# Designing an antibody against a peptidase inhibitor family I36 protein

The target is a peptidase inhibitor family I36 protein from Actinomycetes, possibly one domain of it.

Target sequence: MTKKLHAALVTAAAAAALLAAPGASAQAVADGYDRCPADHYCLFSGLDGTGDIVALQDDTPNLAAVGMDDRAKSDWNRTGYWINLWSDADYTGCMAVTSPGGKGNFFSSFRDFFSSVEIDEPNGMSC

Starting antibody, heavy chain (HC) then light chain (LC), each numbered sequentially: VH: EVQLQQSGPELEKPGASVKISCKASGYFFTGFQINWVKQSNGKSLEWIGNIPPVLDVTSYNQKFKGRATLTVDKSSSTAYMQLKSLTSEDSAVYYCARAELNQPFFHYWGQGTTLTVSS VL: DIQMTQSPASLSASVGETVTITCRASKNIKNYLAWYQQKQGKSPQLLVYNADNLAEGVPSRFSGSGSGTQFSLKINSLQPEDFGSYYCQHYYNDLYTFGGGTKLEIK

Computed backbone of the complex, before any changes:
């Protein structure tokens, strides 16, 4: 049984502040990892959890739809599941993985590299 | 279970080259990265380089650039480290170690390969 | 380049004692530091990652602390199996440097 059966909720957060003041969101660049909600997989456009954030709870076949395509530089996997990250949309191309609870900066050759995310065990697809 | 099985001991002459292998099992090889580490005199640890199997981009410690070459054979789940122009300073134990995309510390290590370079 | 200064280089202690090993980084490496234990003739084994997270299966008598440039590994109530060598390692900005190591011997 996969988490896909419980809800297809995609949460995209561009800033750490949950206040209704988007014109004053300059501090979003400095917020760090703590903006990642529990039980989400978060991608960050900056190092060390800085920059724009998307917070995901389900497979995301096209990161462009949430504004994070080829932009992620760090992540935090708060889901308890393995995460497959793919270089191309629709879970294709080259794959790398992060473990449950994993948090940190991508190795530099994988920054600004991923276009889709799959919540699944490492499944062996690679370029 | 995750295993990294390295090739056996090597004995070489100065000026020669050596190629050490690291065969991975128990996990999806191309989803992770392989690092190589040199241990001199049973004490000093030095990072040699990193290779992600899915990319043709390797990172090297500047000390080893031009002498070390890291490669992979994805079909056999095997990483290789070649070291050329050997000197006695290259006598050491060499390890491969696995790292994750965003957690570059080394949770799984090979058993080590002893290289002896002597006249 | 980021240098790692590990001290002491060697340490004698008795079973039941508490010891502390330190590492200093020449530049701010945030919390990107790991500690490894190596028993003679064996590969290194991960003890602590990201400065203060205990690796799976590592006894709670081990703890890591520090951030920025100063880091410590503490071993409470030493056991016979704790004797061996210990190494810190930074992994900041795709570069890796190990400390010089600490040999922990039984007194």
């Amino acid at each position: 049984m996969t988490k896909k059966l419980h809800a297809a909720l995609v949460t995209a957060a561009a800033a750490a502040a949950l206040l209704a003041a988007p014109g004053a969101s300059a501090q979003a660049v400095a917020d760090g990892y703590d903006r990642c909600p529990a039980d989400h997989y978060c991608l960050f456009s900056g190092l060390d959890g800085t920059g724009d954030i998307v917070a995901l709870q389900d497979d995301t076949p096209n990161l462009a739809a949430v504004g994070m395509d080829d932009r992620a530089k760090s992540d935090w996997n708060r889901t308890g599941y393995w995460i497959n990250l793919w270089s191309d949309a629709d879970y294709t191309g080259c794959m790398a993985v992060t473990s449950p609870g994993g948090k940190g900066n991508f190795f530099s050759s994988f920054r600004d590299f991923f276009s889709s995310v799959e919540i699944d065990e490492p499944n062996g697809m690679s370029c | 279970e995750v295993q990294l099985q390295q090739s056996g001991p090597e004995l070489e002459k100065p000026g020669a080259s050596v190629k050490i292998s690291c065969k991975a099992s128990g996990y999806f090889f191309t989803g992770f990265q392989i690092n190589w580490v040199k241990q001199s005199n049973g004490k000093s640890l030095e990072w040699i380089g990193n290779i992600p199997p899915v990319l043709d981009v390797t990172s090297y410690n500047q000390k080893f650039k031009g002498r070390a070459t890291l490669t992979v054979d994805k079909s056999s789940s095997t990483a290789y480290m070649q070291l050329k122009s050997l000197t006695s300073e290259d006598s050491a134990v060499y390890y491969c170690a696995r790292a994750e995309l965003n957690q570059p510390f080394f949770h799984y290590w090979g058993q080590g390969t002893t290289l002896t370079v002597s006249s | 380049d980021i240098q790692m200064t590990q001290s002491p280089a060697s340490l004698s202690a008795s079973v039941g004692e508490t010891v502390t090993i330190t590492c200093r980084a020449s530049k701010n490496i945030k919390n990107y530091l790991a500690w490894y234990q190596q028993k003679q003739g064996k590969s290194p084994q991960l003890l602590v990652y990201n400065a203060d997270n205990l690796a799976e299966g590592v006894p709670s008598r081990f703890s890591g602390s520090g951030s920025g440039t100063q880091f410590s590994l503490k071993i409470n109530s030493l056991q016979p199996e704790d004797f061996g060598s210990y190494y810190c390692q930074h992994y900041y900005n795709d570069l890796y440097t190990f400390g010089g190591g600490t040999k922990l011997e039984i007194k």

Every structure here is a computed model, and every change in binding is a structure prediction model's estimate, not a laboratory measurement.

## The CDR-H3 tip and its neighbors

The first candidate carries one mutation, HC N102H, in CDR-H3. It ranks far worse than the template, the best design so far, so N102 stays. In the template, N102 hydrogen-bonds to the target's D75 and packs against D75, T98, G104 and F106. H102 keeps all of that and adds contacts with G102 and K103. Elsewhere, HC T30 loses its hydrogen bond to S126 and HC G31 loses a backbone-to-backbone bond with V97. The local contacts don't account for so large a drop; histidine's greater bulk may disturb the fit around it.

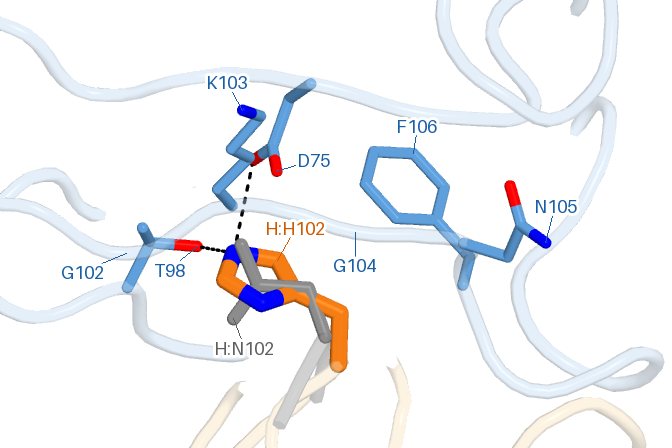
HC N102H, with the old side chain in gray, the new one in orange and the target's D75, T98, G102, K103, G104, N105 and F106 in blue. These views use one predicted model apiece and draw its polar contacts as dashes; some don't hold up in repeat predictions, and the text doesn't count them.

The next candidate combines four HC mutations: F32V in CDR-H1, L55Y in CDR-H2, and N102G and Q103I in CDR-H3. The calculation strongly disfavors the set, and the template is unchanged. Before the change, F32 packs on the target's W82 and V97, L55 on S109, F110 and F113, and Q103 hydrogen-bonds to S99, alongside the N102 contacts already described. Afterward, the model no longer settles on a reliable binding arrangement, so no new contacts can be read. Glycine has no side chain to replace asparagine's polar group, and isoleucine cannot replace glutamine's hydrogen bond, but the blame cannot be divided among the four.

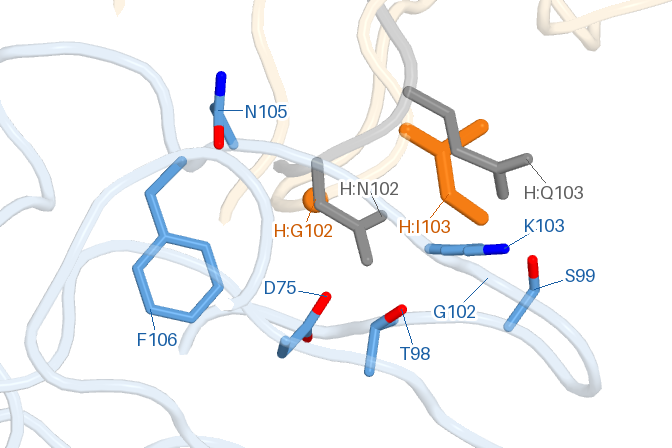
HC N102G and Q103I, shown with the target's D75, T98, S99, G102, K103, N105 and F106.

## Three heavy-chain loops together

Four HC mutations also make up this candidate: F28W in CDR-H1, L55Y and S59I in CDR-H2, and L101F in CDR-H3. Together they are computed to be favorable, and all four enter the template. W28 keeps the target's P122, N123 and G124 but gives up M95. Y55 still packs on S109, F110 and F113, and its side chain adds a hydrogen bond to the backbone of S109. I59 makes only marginal contact with F107, where S59 has no lasting contact. F101 keeps L85, A96, F106, F110 and F114, exchanges T98 for V97, and retains the backbone-to-backbone bond with F107. An aromatic ring among the target's phenylalanines is a plausible source of the gain, but the four changes arrive together and none can claim it.

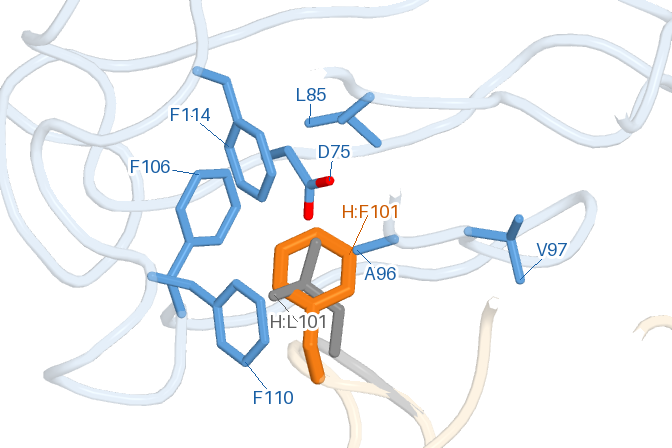
HC L101F, shown with the target's D75, L85, A96, V97, F106, F110 and F114.

## CDR-H3 from S99 to the phenylalanines

HC E100K, in CDR-H3, is the single mutation here. It ranks worse, so E100 is kept. The glutamate side chain hydrogen-bonds to both the side chain and the backbone of the target's S99, and packs on that residue. K100 retains only the side-chain bond. The mutation also reverses the charge, and the likeliest reason for the decline is that lysine recovers just part of glutamate's bonding.

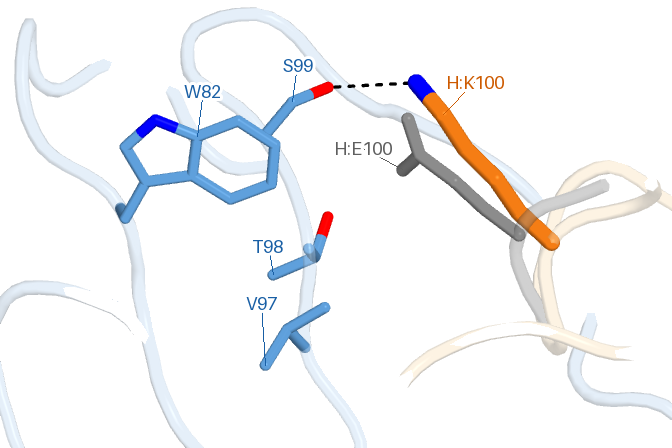
HC E100K, shown with the target's W82, V97, T98 and S99.

One residue along CDR-H3, the next candidate tests HC F101H. The calculation disfavors it, and F101 remains in the template. F101 packs on the target's L85, A96, V97, F106, F110 and F114. H101 keeps only A96, F106 and F110 from that group, though it gains hydrogen bonds to T98 and to the backbone of V97. The backbone bond with F107 survives. The new polar bonds apparently don't repay the lost apolar packing, as might be expected of a more polar ring in a greasy pocket.

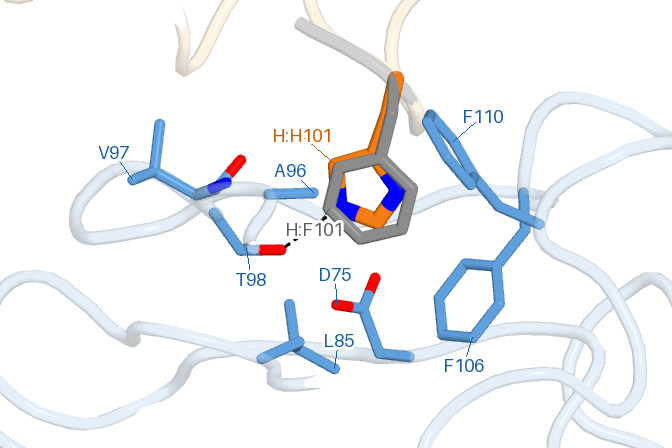
HC F101H, shown with the target's D75, L85, A96, V97, T98, F106 and F110.

## The light chain at S108

On the light chain, a candidate changes LC D94N in CDR-L3. It is computed to be strongly unfavorable, and the aspartate stays. D94 hydrogen-bonds to both the side chain and the backbone of the target's S108, while packing on S108 and F107. N94 is almost the same size, yet it keeps only the bond to the S108 side chain. Loss of the negative charge, together with the missing backbone bond, is a reasonable explanation.

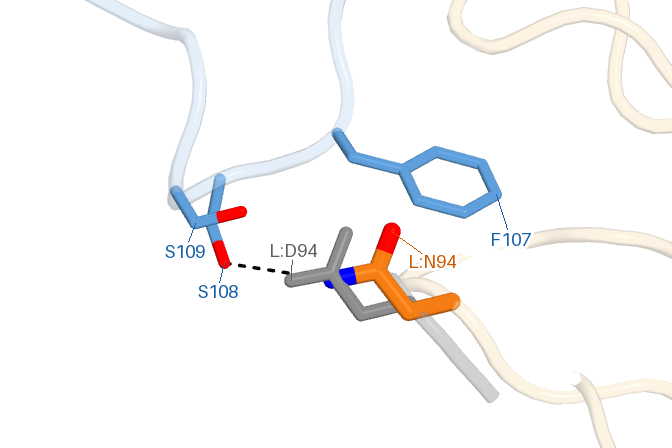
LC D94N, shown with the target's F107, S108 and S109.

## Heavy-chain loops around F110

Back in CDR-H3, HC F101W is tried alone. It ranks far worse than the template, which keeps phenylalanine. W101 still packs on the target's A96 and F110 and adds F107, but it loses L85, V97, F106 and F114. Its backbone bond with F107 is intact. HC P52 also loses its contact with F110. Tryptophan is aromatic and largely apolar, so size is the likelier problem: the bigger ring seems not to fit as deeply among these residues.

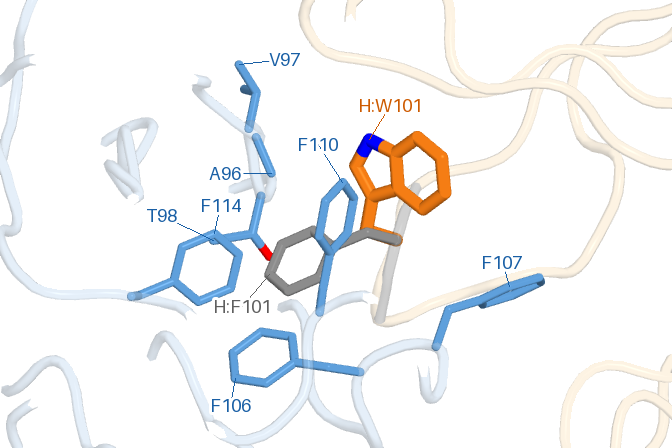
HC F101W, shown with the target's A96, V97, T98, F106, F107, F110 and F114.

In CDR-H2, the next candidate has HC P52G. The result is unfavorable by calculation, and P52 is retained. Proline packs on the target's F110; glycine, with no side chain, makes no lasting contact. Nearby, HC Y55 loses its packing on S109 and F113, while HC V54 gains C127. The missing apolar surface against F110 probably explains at least part of the loss.

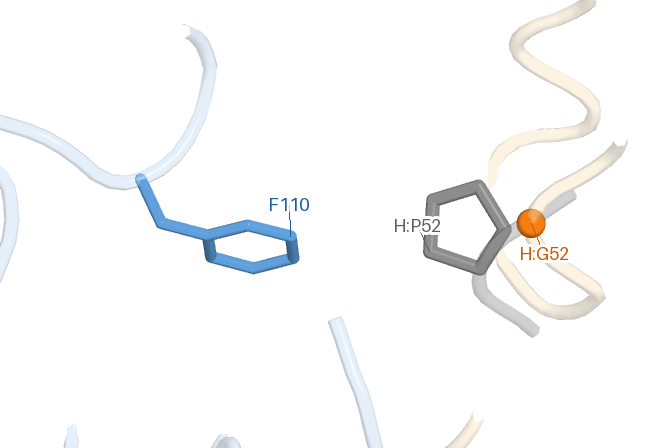
HC P52G, shown with the target's F110.

## CDR-H3 and CDR-L1

This candidate pairs two CDR-H3 mutations, HC F101L and P104A, with two in CDR-L1, LC K30V and Y32Q. It ranks far worse, and none of the four is adopted. L101 packs much as F101 does, trading the target's V97 for T98, and A104 still touches F107 as P104 did. The light chain changes more. K30 forms a salt bridge with D48, which V30 can only brush against, and Y32 hydrogen-bonds to D48 and N105, whereas Q32 makes no stable contact. Losing the charge pairing with D48 may weigh heavily, but the combination doesn't isolate it.

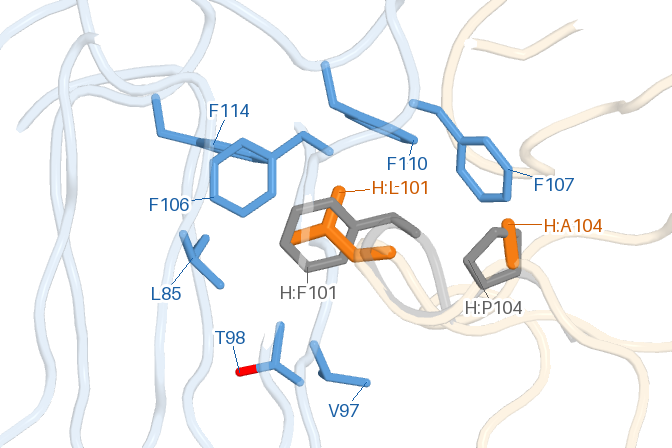
HC F101L and P104A, shown with the target's L85, V97, T98, F106, F107, F110 and F114.

## HC position 33, beside F107 and F110

HC Q33L, in CDR-H1, is next. The calculation finds it about level with the template, so Q33 stays. Glutamine only grazes the target's F110, and leucine does the same. Some packing by HC Y55 and P104 disappears, with no clear effect on the ranking. A side chain with so little contact may simply have little influence.

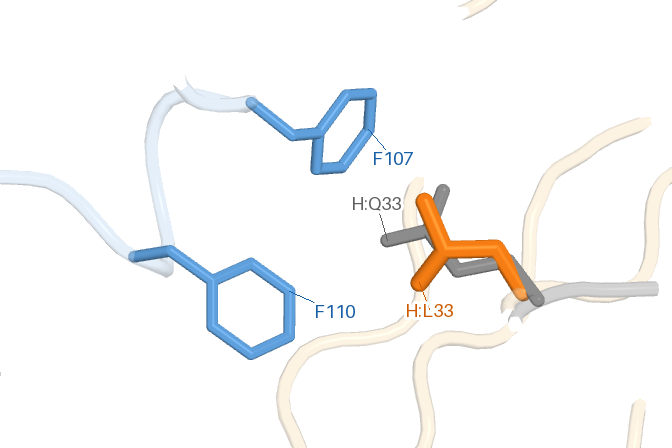
HC Q33L, shown with the target's F107 and F110.

At the same position, another candidate has HC Q33H. It too ranks roughly even with the template and is not carried forward. H33 makes firmer contact, packing on both F107 and F110 of the target, but HC Y55 loses S109 and HC N102 loses its packing on D75. Those losses may offset the gain.

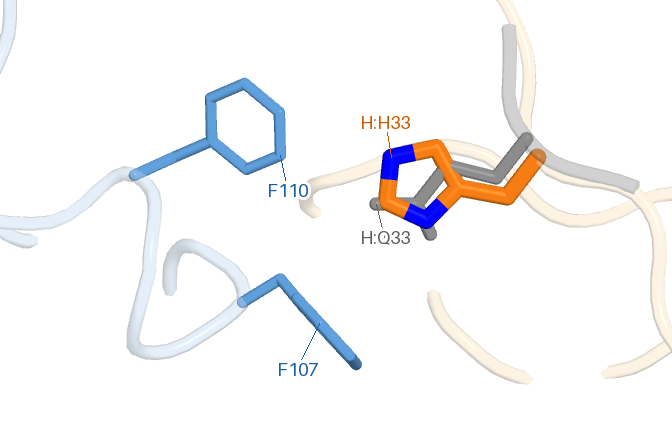
HC Q33H, shown with the target's F107 and F110.

HC Q33K puts lysine at this site. It is strongly disfavored by the calculation, and glutamine remains. K33 packs on the target's F107, but HC N50 loses its own contact with that residue and HC Y55 loses S109. A likely reason is lysine's positive charge, poorly suited to a site facing two phenylalanines.

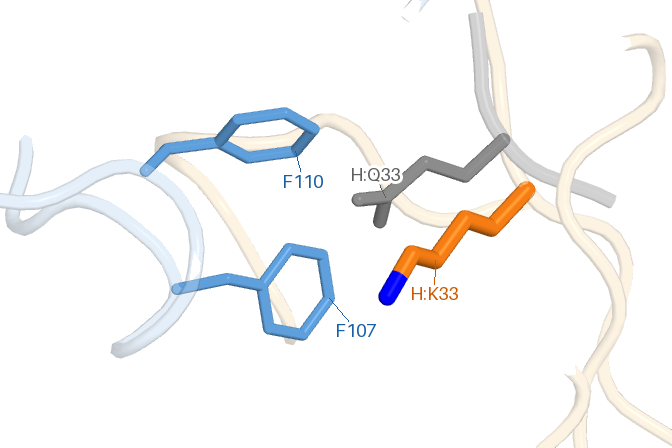
HC Q33K, shown with the target's F107 and F110.

## Both chains at once

Four mutations come together here: HC F32Y in CDR-H1, HC F101V in CDR-H3, LC K30A in CDR-L1 and LC D94T in CDR-L3. The set ranks far worse, and the template stands. Y32 keeps F32's packing on the target's W82 and V97. V101 holds A96, F106 and F110 but loses L85, V97 and F114. A30 cannot form the salt bridge with D48, and T94 makes only faint contact with F107 and S108, with no hydrogen bonds. Smaller and uncharged side chains leave several interactions unfilled, though their separate costs are unknown.

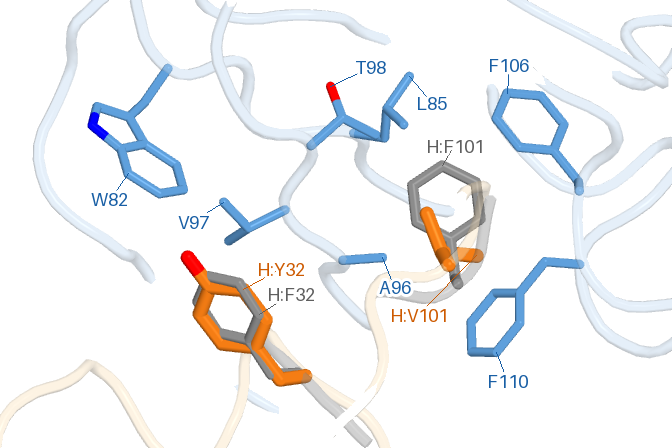
HC F101V and F32Y, shown with the target's W82, L85, A96, V97, T98, F106 and F110.

## The hydrophobic center of the heavy chain

HC F101Y adds a single hydroxyl to the CDR-H3 ring. It is computed to be unfavorable, and phenylalanine is kept. Y101 packs only on the target's A96 and F110, losing L85, V97, F106 and F114, while its backbone bond with F107 persists. The added polar group probably sits poorly among such apolar neighbors.

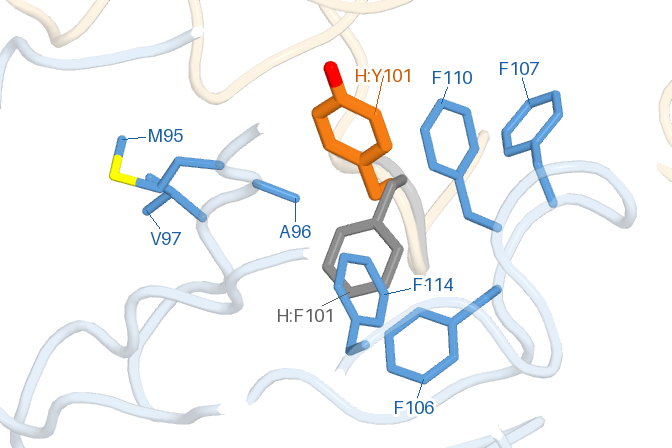
HC F101Y, shown with the target's M95, A96, V97, F106, F107, F110 and F114.

In CDR-H2, HC Y55L restores the residue found in the starting antibody. This candidate ranks better and becomes the new template. L55 gives up the tyrosine side chain's hydrogen bond to the backbone of the target's S109, yet still packs on S109, F110 and F113. Around it, HC V54 gains C94 and C127, and HC K74 also packs on C127. Leucine's smaller, wholly apolar side chain appears to suit this surface better than tyrosine, even at the price of a hydrogen bond.

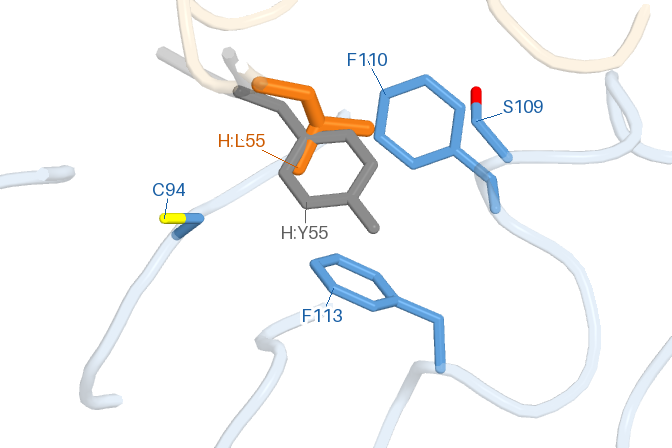
HC Y55L, shown with the target's C94, S109, F110 and F113.

With L55 in place, a candidate tests HC F101M in CDR-H3. It ranks worse than the updated template, so F101 stays. M101 retains the target's L85, A96, F106, F110 and F114 along with the backbone bond to F107, but loses V97 and T98. HC N102 also loses its hydrogen bond to T98, and HC G31 its backbone bond with V97. Methionine is apolar but not aromatic, and a flexible chain may fill this space less well than a flat ring.

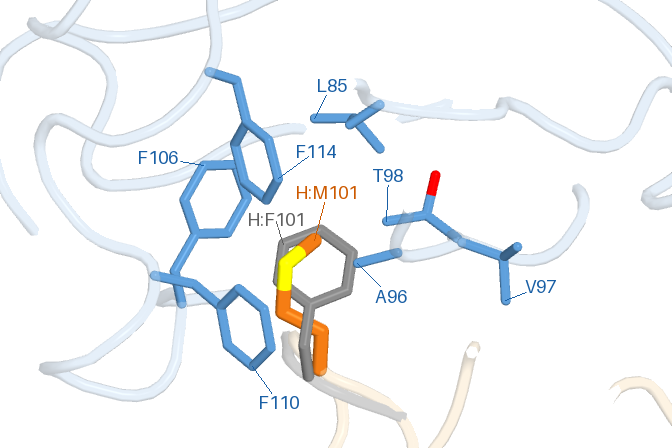
HC F101M, shown with the target's L85, A96, V97, T98, F106, F110 and F114.

## The final design

The overall best is the template containing L55. Compared with the starting antibody, it differs by HC F28W, S59I and L101F, and it is predicted to bind far better.

Final antibody, HC then LC: VH: EVQLQQSGPELEKPGASVKISCKASGYWFTGFQINWVKQSNGKSLEWIGNIPPVLDVTIYNQKFKGRATLTVDKSSSTAYMQLKSLTSEDSAVYYCARAEFNQPFFHYWGQGTTLTVSS VL: DIQMTQSPASLSASVGETVTITCRASKNIKNYLAWYQQKQGKSPQLLVYNADNLAEGVPSRFSGSGSGTQFSLKINSLQPEDFGSYYCQHYYNDLYTFGGGTKLEIK

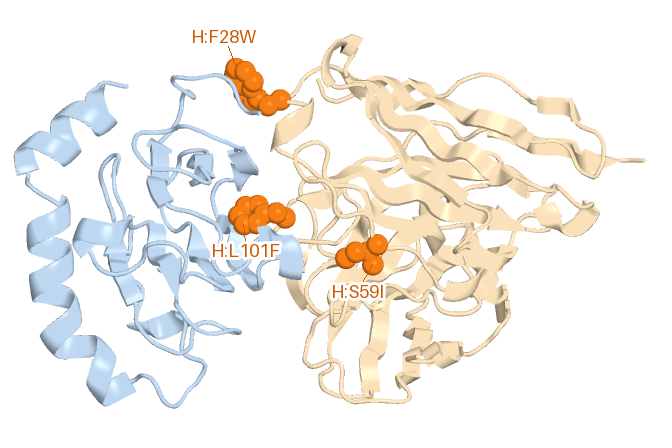
The whole final complex, with the target in pale blue, the binder in pale orange and the side chains that differ from the start as orange spheres.

## What this target wants from a binder

The predictions favor an apolar heavy-chain center against the target's phenylalanines. HC 101 carries much of it, reaching L85, A96, V97, F106, F110 and F114. Phenylalanine is preferred there: histidine, tyrosine and methionine each rank worse alone, and tryptophan far worse. Leucine and valine fare badly only within groups, so their own effects are less certain. Beside it, HC 55 favors leucine over tyrosine, and HC 52 favors proline over glycine, both against F110.

The rim calls for precise polar groups. Keep glutamate at HC 100 for S99, asparagine at HC 102 for D75, and aspartate at LC 94 for S108. Similar-looking replacements can fail even when some hydrogen bonds survive. Lysine at LC 30 and tyrosine at LC 32 look worth keeping for D48, as does phenylalanine at HC 32 for W82 and V97, but those positions are tested only in combinations.

HC 33 is more forgiving: glutamine, leucine and histidine rank about equally, while lysine is best avoided. Tryptophan at HC 28 and isoleucine at HC 59 belong to a favorable group, but their individual value remains open.